# A nanobody against a DUF3793 domain-containing protein

Target, a DUF3793 domain-containing protein: MSEEMLVCHCSPTLAGLKTGSLFSCPYSSQKMIIKEIREFNQKLTQKGIRIIPVRISDKRMLVYVYRPEKLKEDFSDEKTQIILKCKGYDCTNLSQCICRLIQKLQSDPDFPHEIGLFLGYPAEDVKGFIENKAACSKCSGCWKVYGDEQAARILFKKYKKCTEIYCRRWKSGVAVEQLTITI

Starting nanobody, numbered sequentially like the target: QVQLVETGGGLVQAGGSLRLSCVASGGLSDEVRMGWFRQAPGKERDFVAGILLNYGNTYYQDSVKGRFTISRDNAKNTVYLQMNSLKPEDTAVYYCKASQMHLGPDFRIEDVWGRGTLVTVSS

Computed backbone of the complex, before any changes:
């Protein structure tokens, strides 16, 4: 796992714009990638970032990069708590929520759609997608916005622009620690 | 957009075998779960078997374990369901489903269903 992968996949989270990011990371040695993750955590934890593997498979790892304080704030929202409780999470225990998500990512036949709450997406949009999927099992699906569609488009565009700027700055020699916003 | 096409359905005697195929066309992400669901007449659509496409993990409903095998050919973006020791209770329309996570700044989950293929198991 490299600085480039963090910058290219997680810049909105590093910039403090987003609660969390997921990316898939190929590896040849599990011991080496775990060591690399530990080293990045040593550099970035004081800035409010945590990096954990959430699914380990042969040759690939799904990595979750997030801001624990921002996730805690997001999970204090009443609408978010309702969704989480319905999906079997204990909202008072952030570590238990993450462990439950890991179990679902490893063992459930479908992806847990509530994962958007761990990434910082609005509860209304996550709820709407969950409800639409359950009611429309025959429909082709993308993430559907049930709130303001134009606001969601602006948000996605902001994330893409942040990534472009961060990748350009990294390529010009700015270290990931310098790109990462504290708190 | 991803599209799914099922083939291999038909009429078969009890105790026989069929092989279903599901071909995915369009762009697939690195995080794709594909699987088979079935809907018997007058019943709800039930999970049958699934596979995490790039990882190979497989999942089965208890009633089909040991009789059905899900497999993949990633070069062809194809998932197979080998159905052995078929019973009249296996009669249903079989649907392929793909669920994928698109990772990155514009994260999304996309679910797609095929049109289905009829499997009839005569006694």
């Amino acid at each position: 796992m490299s600085e480039e992968m963090l910058v290219c996949h997680c810049s909105p989270t590093l910039a403090g714009l987003k609660t969390g990011s997921l990316f898939s990371c190929p590896y040849s040695s599990q011991k080496m990638i775990i060591k690399e993750i530990r080293e990045f955590n040593q550099k970035l934890t004081q800035k409010g970032i945590r990096i954990i593997p959430v699914r380990i498979s042969d040759k690939r790892m799904l990595v979750y990069v997030y801001r624990p304080e921002k996730l805690k704030e997001d999970f204090s929202d009443e609408k978010t708590q309702i969704i989480l409780k319905c999906k079997g999470y204990d909202c008072t225990n952030l570590s238990q929520c993450i462990c439950r998500l890991i179990q679902k990512l490893q063992s459930d036949p479908d992806f847990p759609h509530e994962i958007g709450l761990f990434l910082g997406y609005p509860a209304e949009d996550v709820k709407g997608f969950i409800e639409n999927k359950a009611a429309c099992s025959k429909c082709s699906g993308c993430w559907k916005v049930y709130g303001d569609e134009q606001a969601a488009r602006i948000l996605f565009k902001k994330y893409k622009k942040c990534t472009e700027i961060y990748c350009r700055r990294w390529k010009s020699g700015v270290a990931v620690e310098q790109l990462t916003i504290t708190i | 957009q991803v599209q799914l096409v099922e083939t291999g359905g038909g009429l078969v005697q009890a105790g026989g075998s069929l092989r279903l195929s599901c071909v995915a066309s369009g762009g697939l992400s690195d995080e794709v779960r594909m699987g088979w669901f079935r809907q018997a007449p007058g019943k709800e659509r039930d999970f049958v078997a699934g596979i995490l496409l790039n990882y190979g993990n497989t999942y089965y409903q208890d009633s089909v374990k040991g009789r059905f095998t899900i497999s993949r050919d990633n070069a062809k973006n194809t998932v197979y369901l080998q159905m052995n020791s078929l019973k009249p209770e296996d009669t249903a329309v079989y649907y392929c489903k793909a669920s994928q996570m698109h990772l990155g700044p514009d994260f999304r989950i996309e679910d797609v269903w095929g049109r289905g293929t009829l499997v009839t198991v005569s006694s």

All structures and binding outcomes here were predicted by computer, not measured.

## 1. Asp106Trp

Our model estimated that Asp106Trp, in the binder's CDR3, diminished binding. The aspartate had only grazed the target, whereas tryptophan packed against target Phe156 and Tyr159. Binder Pro105 lost its contact with target Thr163, but the contacts offered no clear explanation.

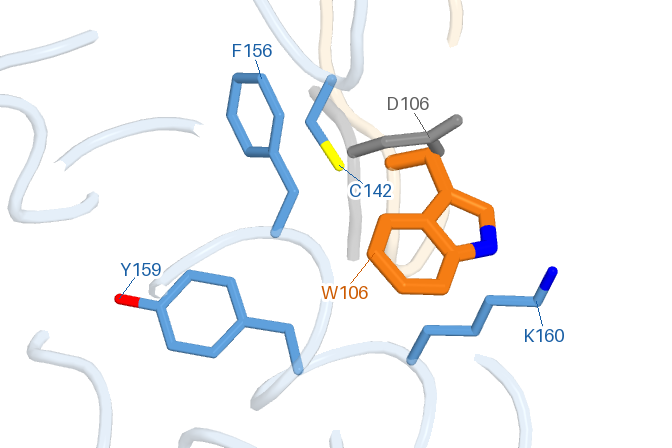
Asp106Trp near target Phe156 and Tyr159, with the old side chain gray, the new one orange and target residues blue. Each close-up shows one of several predicted models, with close polar atoms joined by dashes; the text counts only contacts that most of the models share.

## 2. Ser99Thr + Phe107Met

With Ser99Thr + Phe107Met, both in CDR3, the predicted bond with the target was weaker than in the parent sequence. The variant could not be docked reliably. Losing the ring that had rested on target Ile115, Leu119 and Tyr121 may have mattered, though neither edit was isolated.

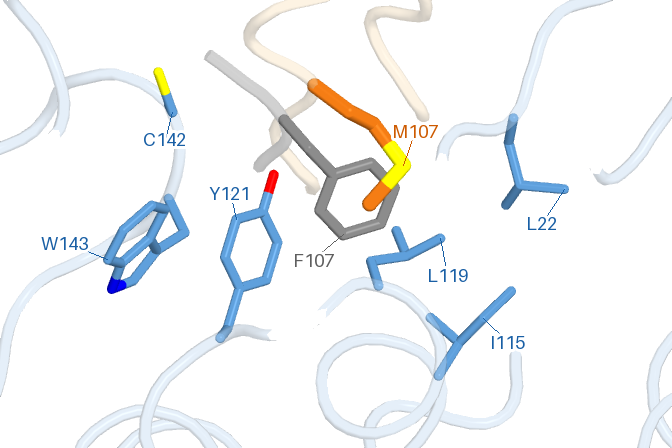
Phe107Met beside target Ile115, Leu119 and Tyr121.

## 3. Arg33Lys + Asp106Asn

Modelled binding after Arg33Lys + Asp106Asn was far better than that of the parent sequence. In CDR1, Arg33 had hydrogen-bonded to the target backbone at Leu105, Asp108 and Asp110, while lying near the like-charged target Arg55. Lysine bonded at Lys104, Leu105 and Asp108, added packing on Pro109 and avoided that close approach. Binder Asn106 made no lasting contact. Lysine's compact charge may have suited this loop, but credit belonged to the pair, and both were carried forward.

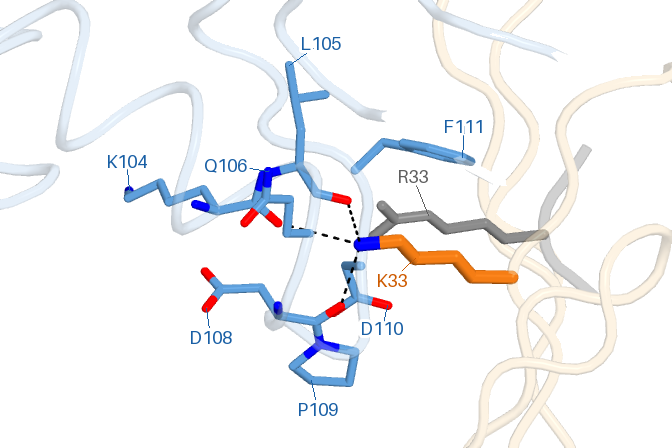
Arg33Lys beside target Lys104, Leu105 and Asp108.

## 4. Tyr55Ser + Ile109Phe

Tyr55Ser + Ile109Phe was predicted to weaken binding sharply. In CDR2, serine gave up the tyrosine's packing on target Ser57 and Arg60. In CDR3, phenylalanine kept target Phe111 and His113 and also reached Ile115, Phe129 and Trp143. However, binder Lys33 lost its hydrogen bonds to target Lys104 and Leu105.

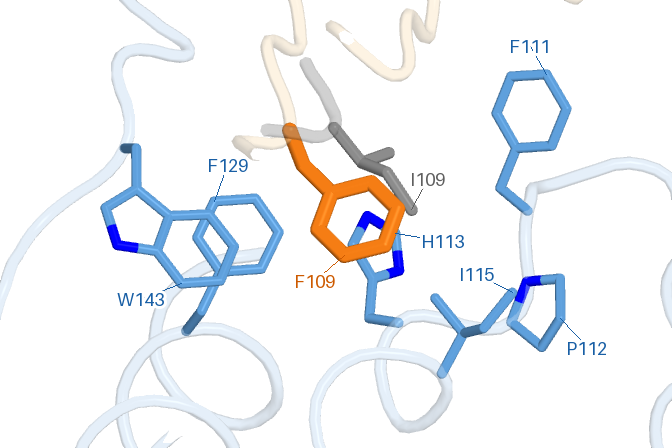
Ile109Phe among target Phe111, His113 and Trp143.

## 5. Ser99Met + Gln100Val

The computed affinity conferred by Ser99Met + Gln100Val, in CDR3, trailed far behind that of the parent sequence. Methionine packed on target Asp110 and Phe111 but lacked serine's hydrogen bond to the Phe111 backbone, while valine made no stable contact. Binder Lys33 lost the same two bonds, perhaps because added bulk disturbed the fit against this target loop.

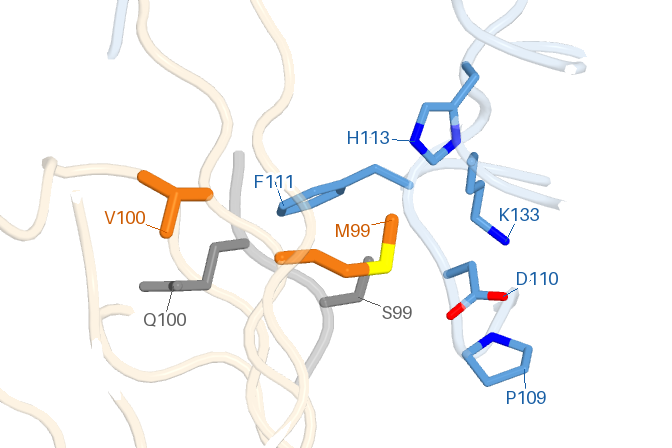
Ser99Met + Gln100Val near target Asp110 and Phe111.

## 6. Ser99Arg

Our model estimated that Ser99Arg greatly diminished binding. Arginine traded the backbone bond at target Phe111 for a hydrogen bond to His113, and brought positive charge near target Lys133. Binder Lys33 again lost two bonds. This lone edit suggested that position 99 was ill suited to a long side chain.

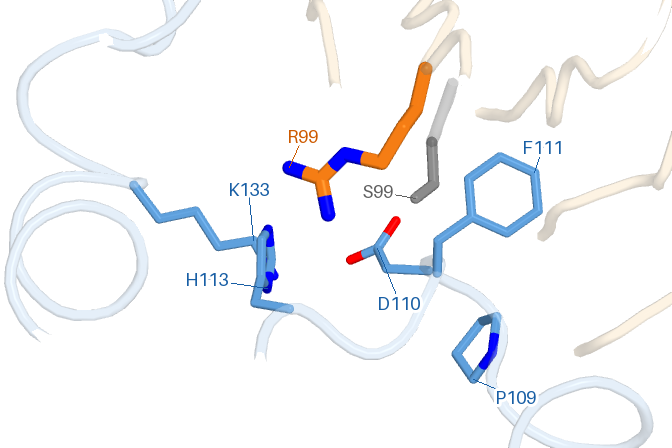
Ser99Arg near target Phe111, His113 and Lys133.

## 7. Lys33Met

In the Lys33Met variant, the predicted bond with the target was weaker than in the parent sequence. Methionine still packed on target Pro109 and Phe111, but the hydrogen bonds to Lys104, Leu105 and Asp108 vanished. Since methionine is similar in size, the missing amino group, a good partner for backbone carbonyls, probably explained the loss.

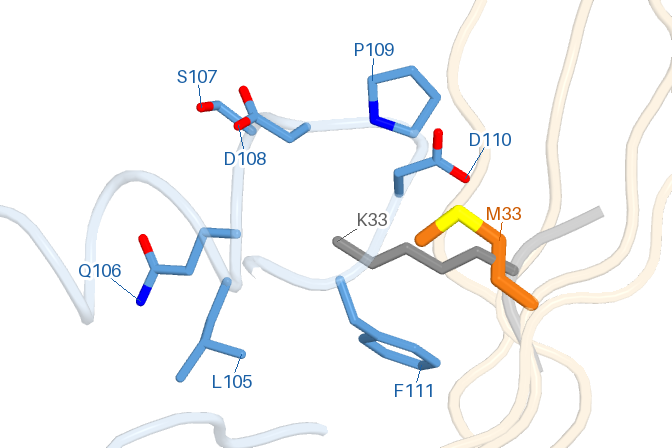
Lys33Met beside target Leu105, Asp108 and Pro109.

## 8. Ser99Phe + Asp111Asn

Modelled binding after Ser99Phe + Asp111Asn was far worse than that of the parent sequence, and no dependable complex emerged. In CDR3, Asp111 had hydrogen-bonded to target His113 while lying near the like-charged target Asp110. Bulk at binder position 99 was a plausible cause, though asparagine could have contributed.

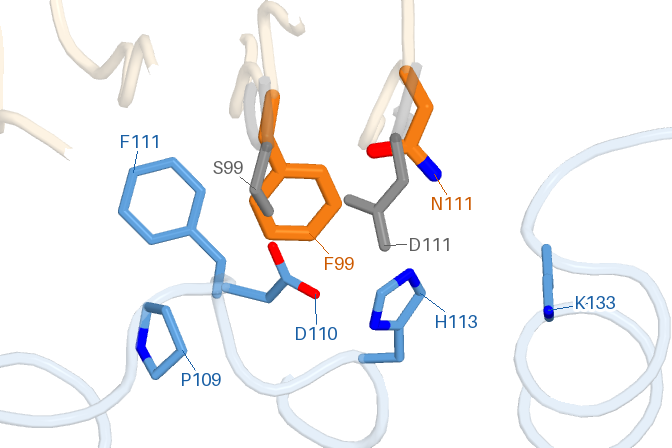
Ser99Phe + Asp111Asn near target Asp110, Phe111 and His113.

## 9. Ser99Arg + Glu110Asp

Ser99Arg + Glu110Asp was predicted to weaken binding severely. Neither acid at CDR3 position 110 held a contact. Arginine again reached target His113, and binder Lys33 again lost two bonds. Ser99Arg alone had fared similarly, so it was probably responsible.

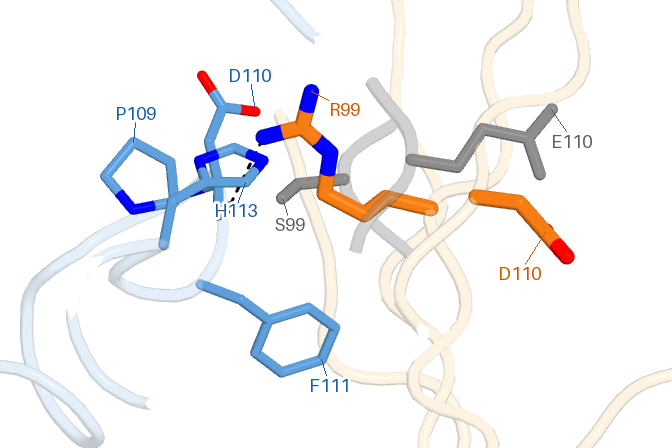
Ser99Arg + Glu110Asp near target Asp110, Phe111 and His113.

## 10. Lys33Ile + Leu52Tyr

The computed affinity conferred by Lys33Ile + Leu52Tyr trailed that of the parent sequence. Isoleucine preserved lysine's packing but none of its hydrogen bonds, echoing methionine. In CDR2, tyrosine kept leucine's contact with target Arg55 and added Phe111, but binder Glu31 lost its salt bridge to Arg55. Either loss could have mattered.

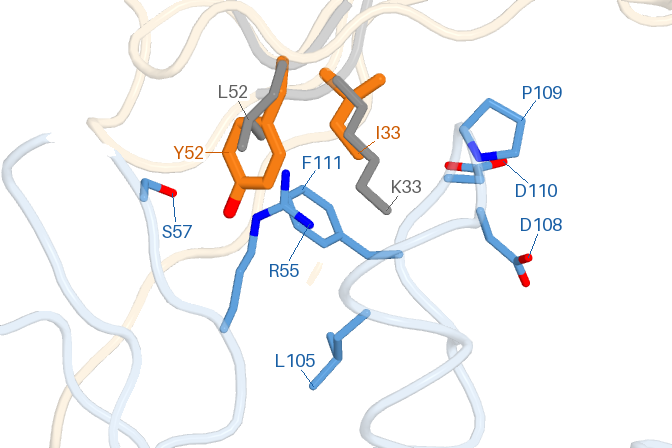
Lys33Ile + Leu52Tyr near target Arg55, Pro109 and Phe111.

## 11. Lys33Leu + Leu103Gln

Our model estimated that Lys33Leu + Leu103Gln greatly diminished binding. Leucine at 33 could not supply lysine's hydrogen bonds. In CDR3, Leu103 had rested on target Leu22, Phe23 and Ser24; glutamine instead bonded to the Leu22 backbone and packed on Leu119. The binder shifted on the target, perhaps because two anchors changed together.

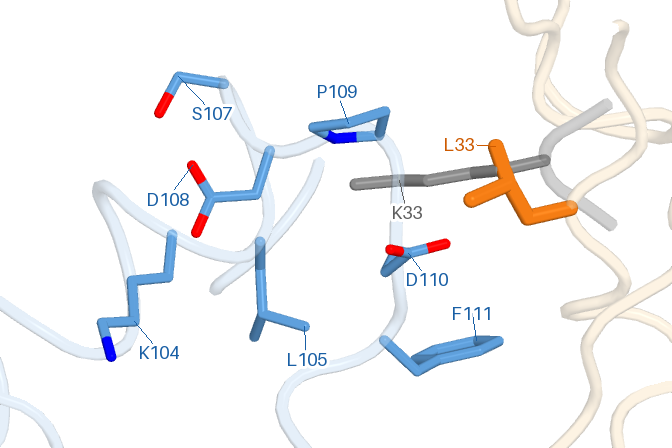
Lys33Leu beside target Asp108, Pro109 and Asp110.

## 12. Pro105Asp

In the Pro105Asp variant, the predicted bond with the target was about as strong as in the parent sequence, which was retained. This CDR3 proline had only brushed target Tyr121. Aspartate also came near target Lys160 and Thr163, but formed no salt bridge.

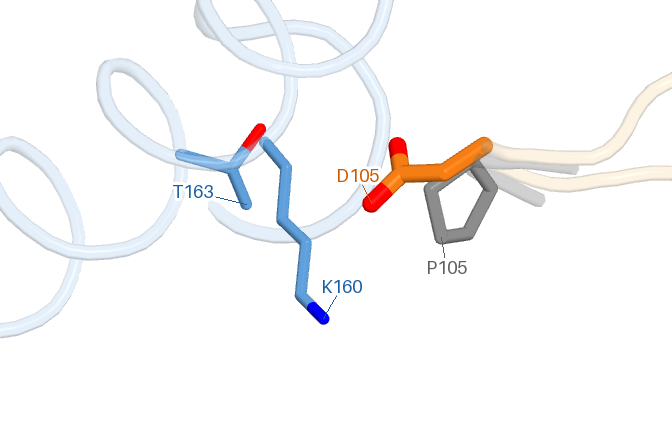
Pro105Asp near target Lys160 and Thr163.

## 13. Val32Gly + Phe107Leu

Modelled binding after Val32Gly + Phe107Leu was far worse than that of the parent sequence. Leucine scarcely reached target Ile115, Leu119 and Tyr121, which the larger ring had covered. Position 32 made little contact either way, although glycine might have loosened CDR1, so the cause remained uncertain.

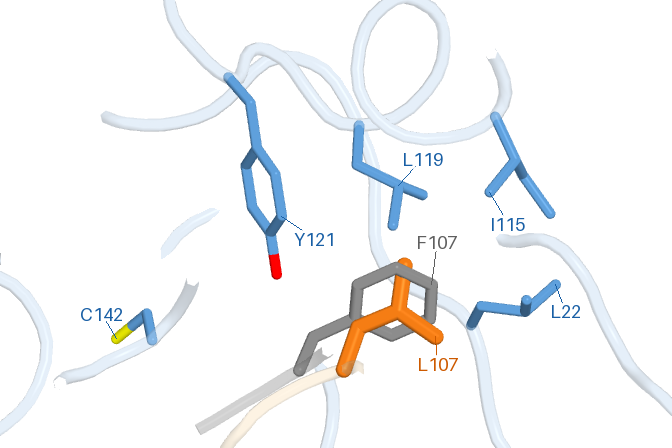
Phe107Leu beside target Ile115, Leu119 and Tyr121.

## 14. Leu52Asp

Leu52Asp was predicted to improve binding. Leucine had merely packed against target Arg55, whereas aspartate formed a salt bridge with it. That pairing apparently outweighed binder Lys33 now lying near the same arginine. The edit joined the parent sequence.

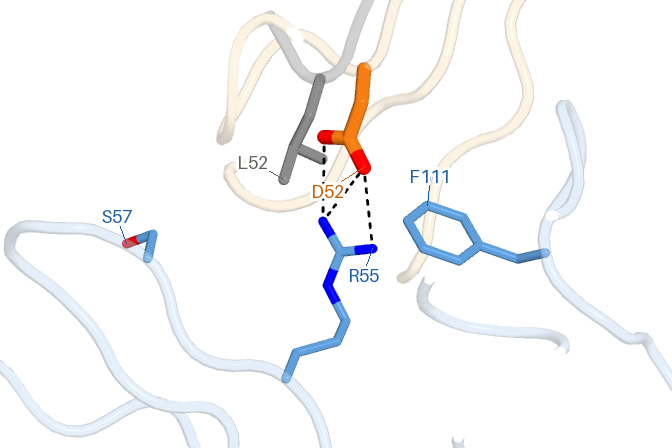
Leu52Asp beside target Arg55.

## 15. Pro105Ala

The computed affinity conferred by Pro105Ala roughly equalled that of the parent sequence, which stayed unchanged. Proline had skimmed target Tyr121 and Phe156, and alanine held no contact. As with aspartate, the result suggested that this position contributed little.

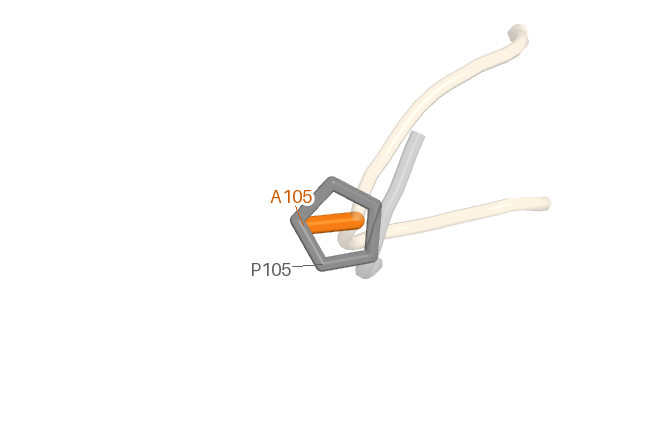
Pro105Ala, with no target residue close enough to draw.

## 16. Asn54Glu + Ser99Ala

Our model estimated that Asn54Glu + Ser99Ala boosted binding. In CDR2, asparagine had hardly met the target; glutamate hydrogen-bonded to target Ser57 and packed on Arg60, despite the nearby Asp58. Binder Asp30 gained a salt bridge to Arg60. Alanine packed on target Phe111, suggesting that smallness at 99 mattered more than serine's hydrogen bond. Neither edit was isolated, and both were kept.

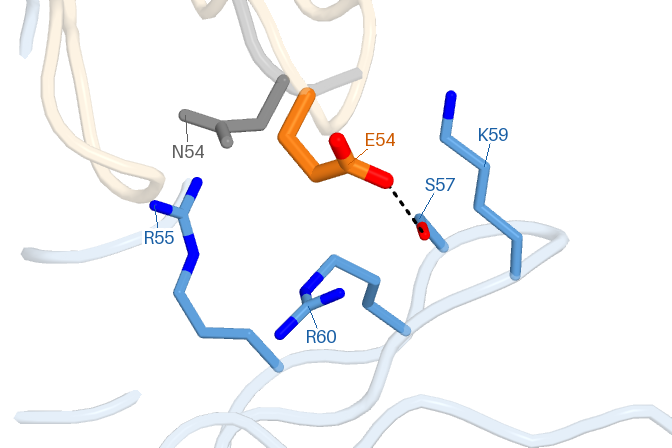
Asn54Glu beside target Ser57 and Arg60.

## 17. Ala99Ser + Asn106Pro

With Ala99Ser + Asn106Pro, the predicted bond with the target was weaker than in the parent sequence. Serine restored the backbone bond at target Phe111, and proline reached target Trp143. These gains did not explain the decline, though proline may have constrained CDR3.

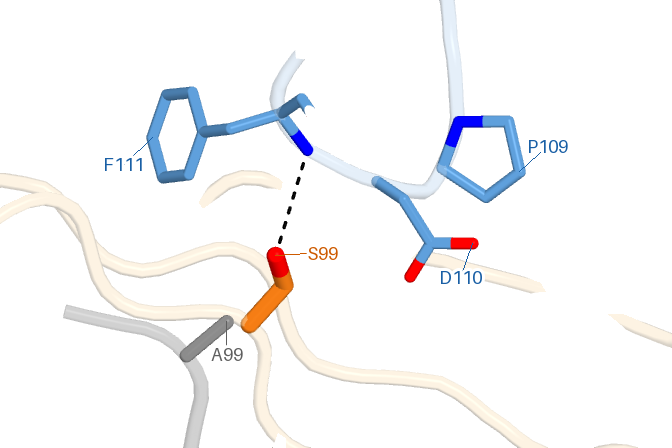
Ala99Ser beside target Asp110 and Phe111.

## The final design and what the target wants

Variant 16 was the best overall, carrying Arg33Lys + Leu52Asp + Asn54Glu + Ser99Ala + Asp106Asn. It had a confidently modelled interface and far better predicted binding than the starting nanobody.

Final sequence: QVQLVETGGGLVQAGGSLRLSCVASGGLSDEVKMGWFRQAPGKERDFVAGIDLEYGNTYYQDSVKGRFTISRDNAKNTVYLQMNSLKPEDTAVYYCKAAQMHLGPNFRIEDVWGRGTLVTVSS

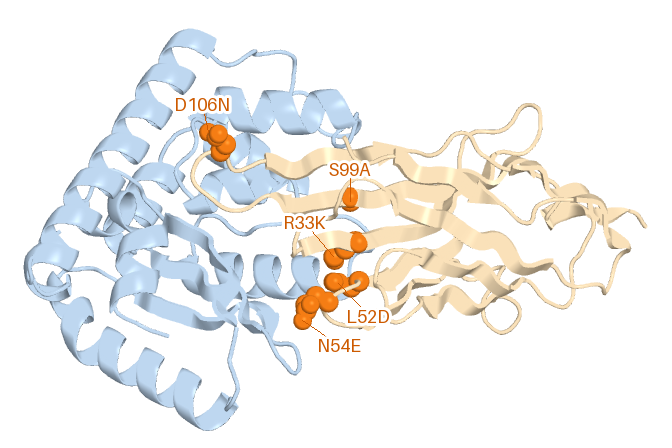
The final complex, with the target pale blue, the binder pale orange and changed side chains as orange spheres.

The predictions favored acidic binder residues facing target Arg55 and Arg60. Asp52 had the most direct support, with Asp30, Glu31 and Glu54 alongside. Against the target loop from Leu105 to Phe111, they favored lysine at binder position 33 to bond with the backbone, and a small residue, alanine or serine, at 99. Binder Lys97 paired with target Asp110.

They also favored keeping binder Phe107 on target Ile115, Leu119 and Tyr121, Leu103 on the strand from Leu22 to Ser24, Ile109 on Phe111 and His113, and Tyr55 by Ser57, although these were only changed in pairs. Binder position 105 tolerated substitution.

The predictions argued against nonpolar residues at 33, bulk at 99 and tryptophan at 106. Extra contacts alone were a poor guide, especially when they came at the expense of Lys33's hydrogen bonds.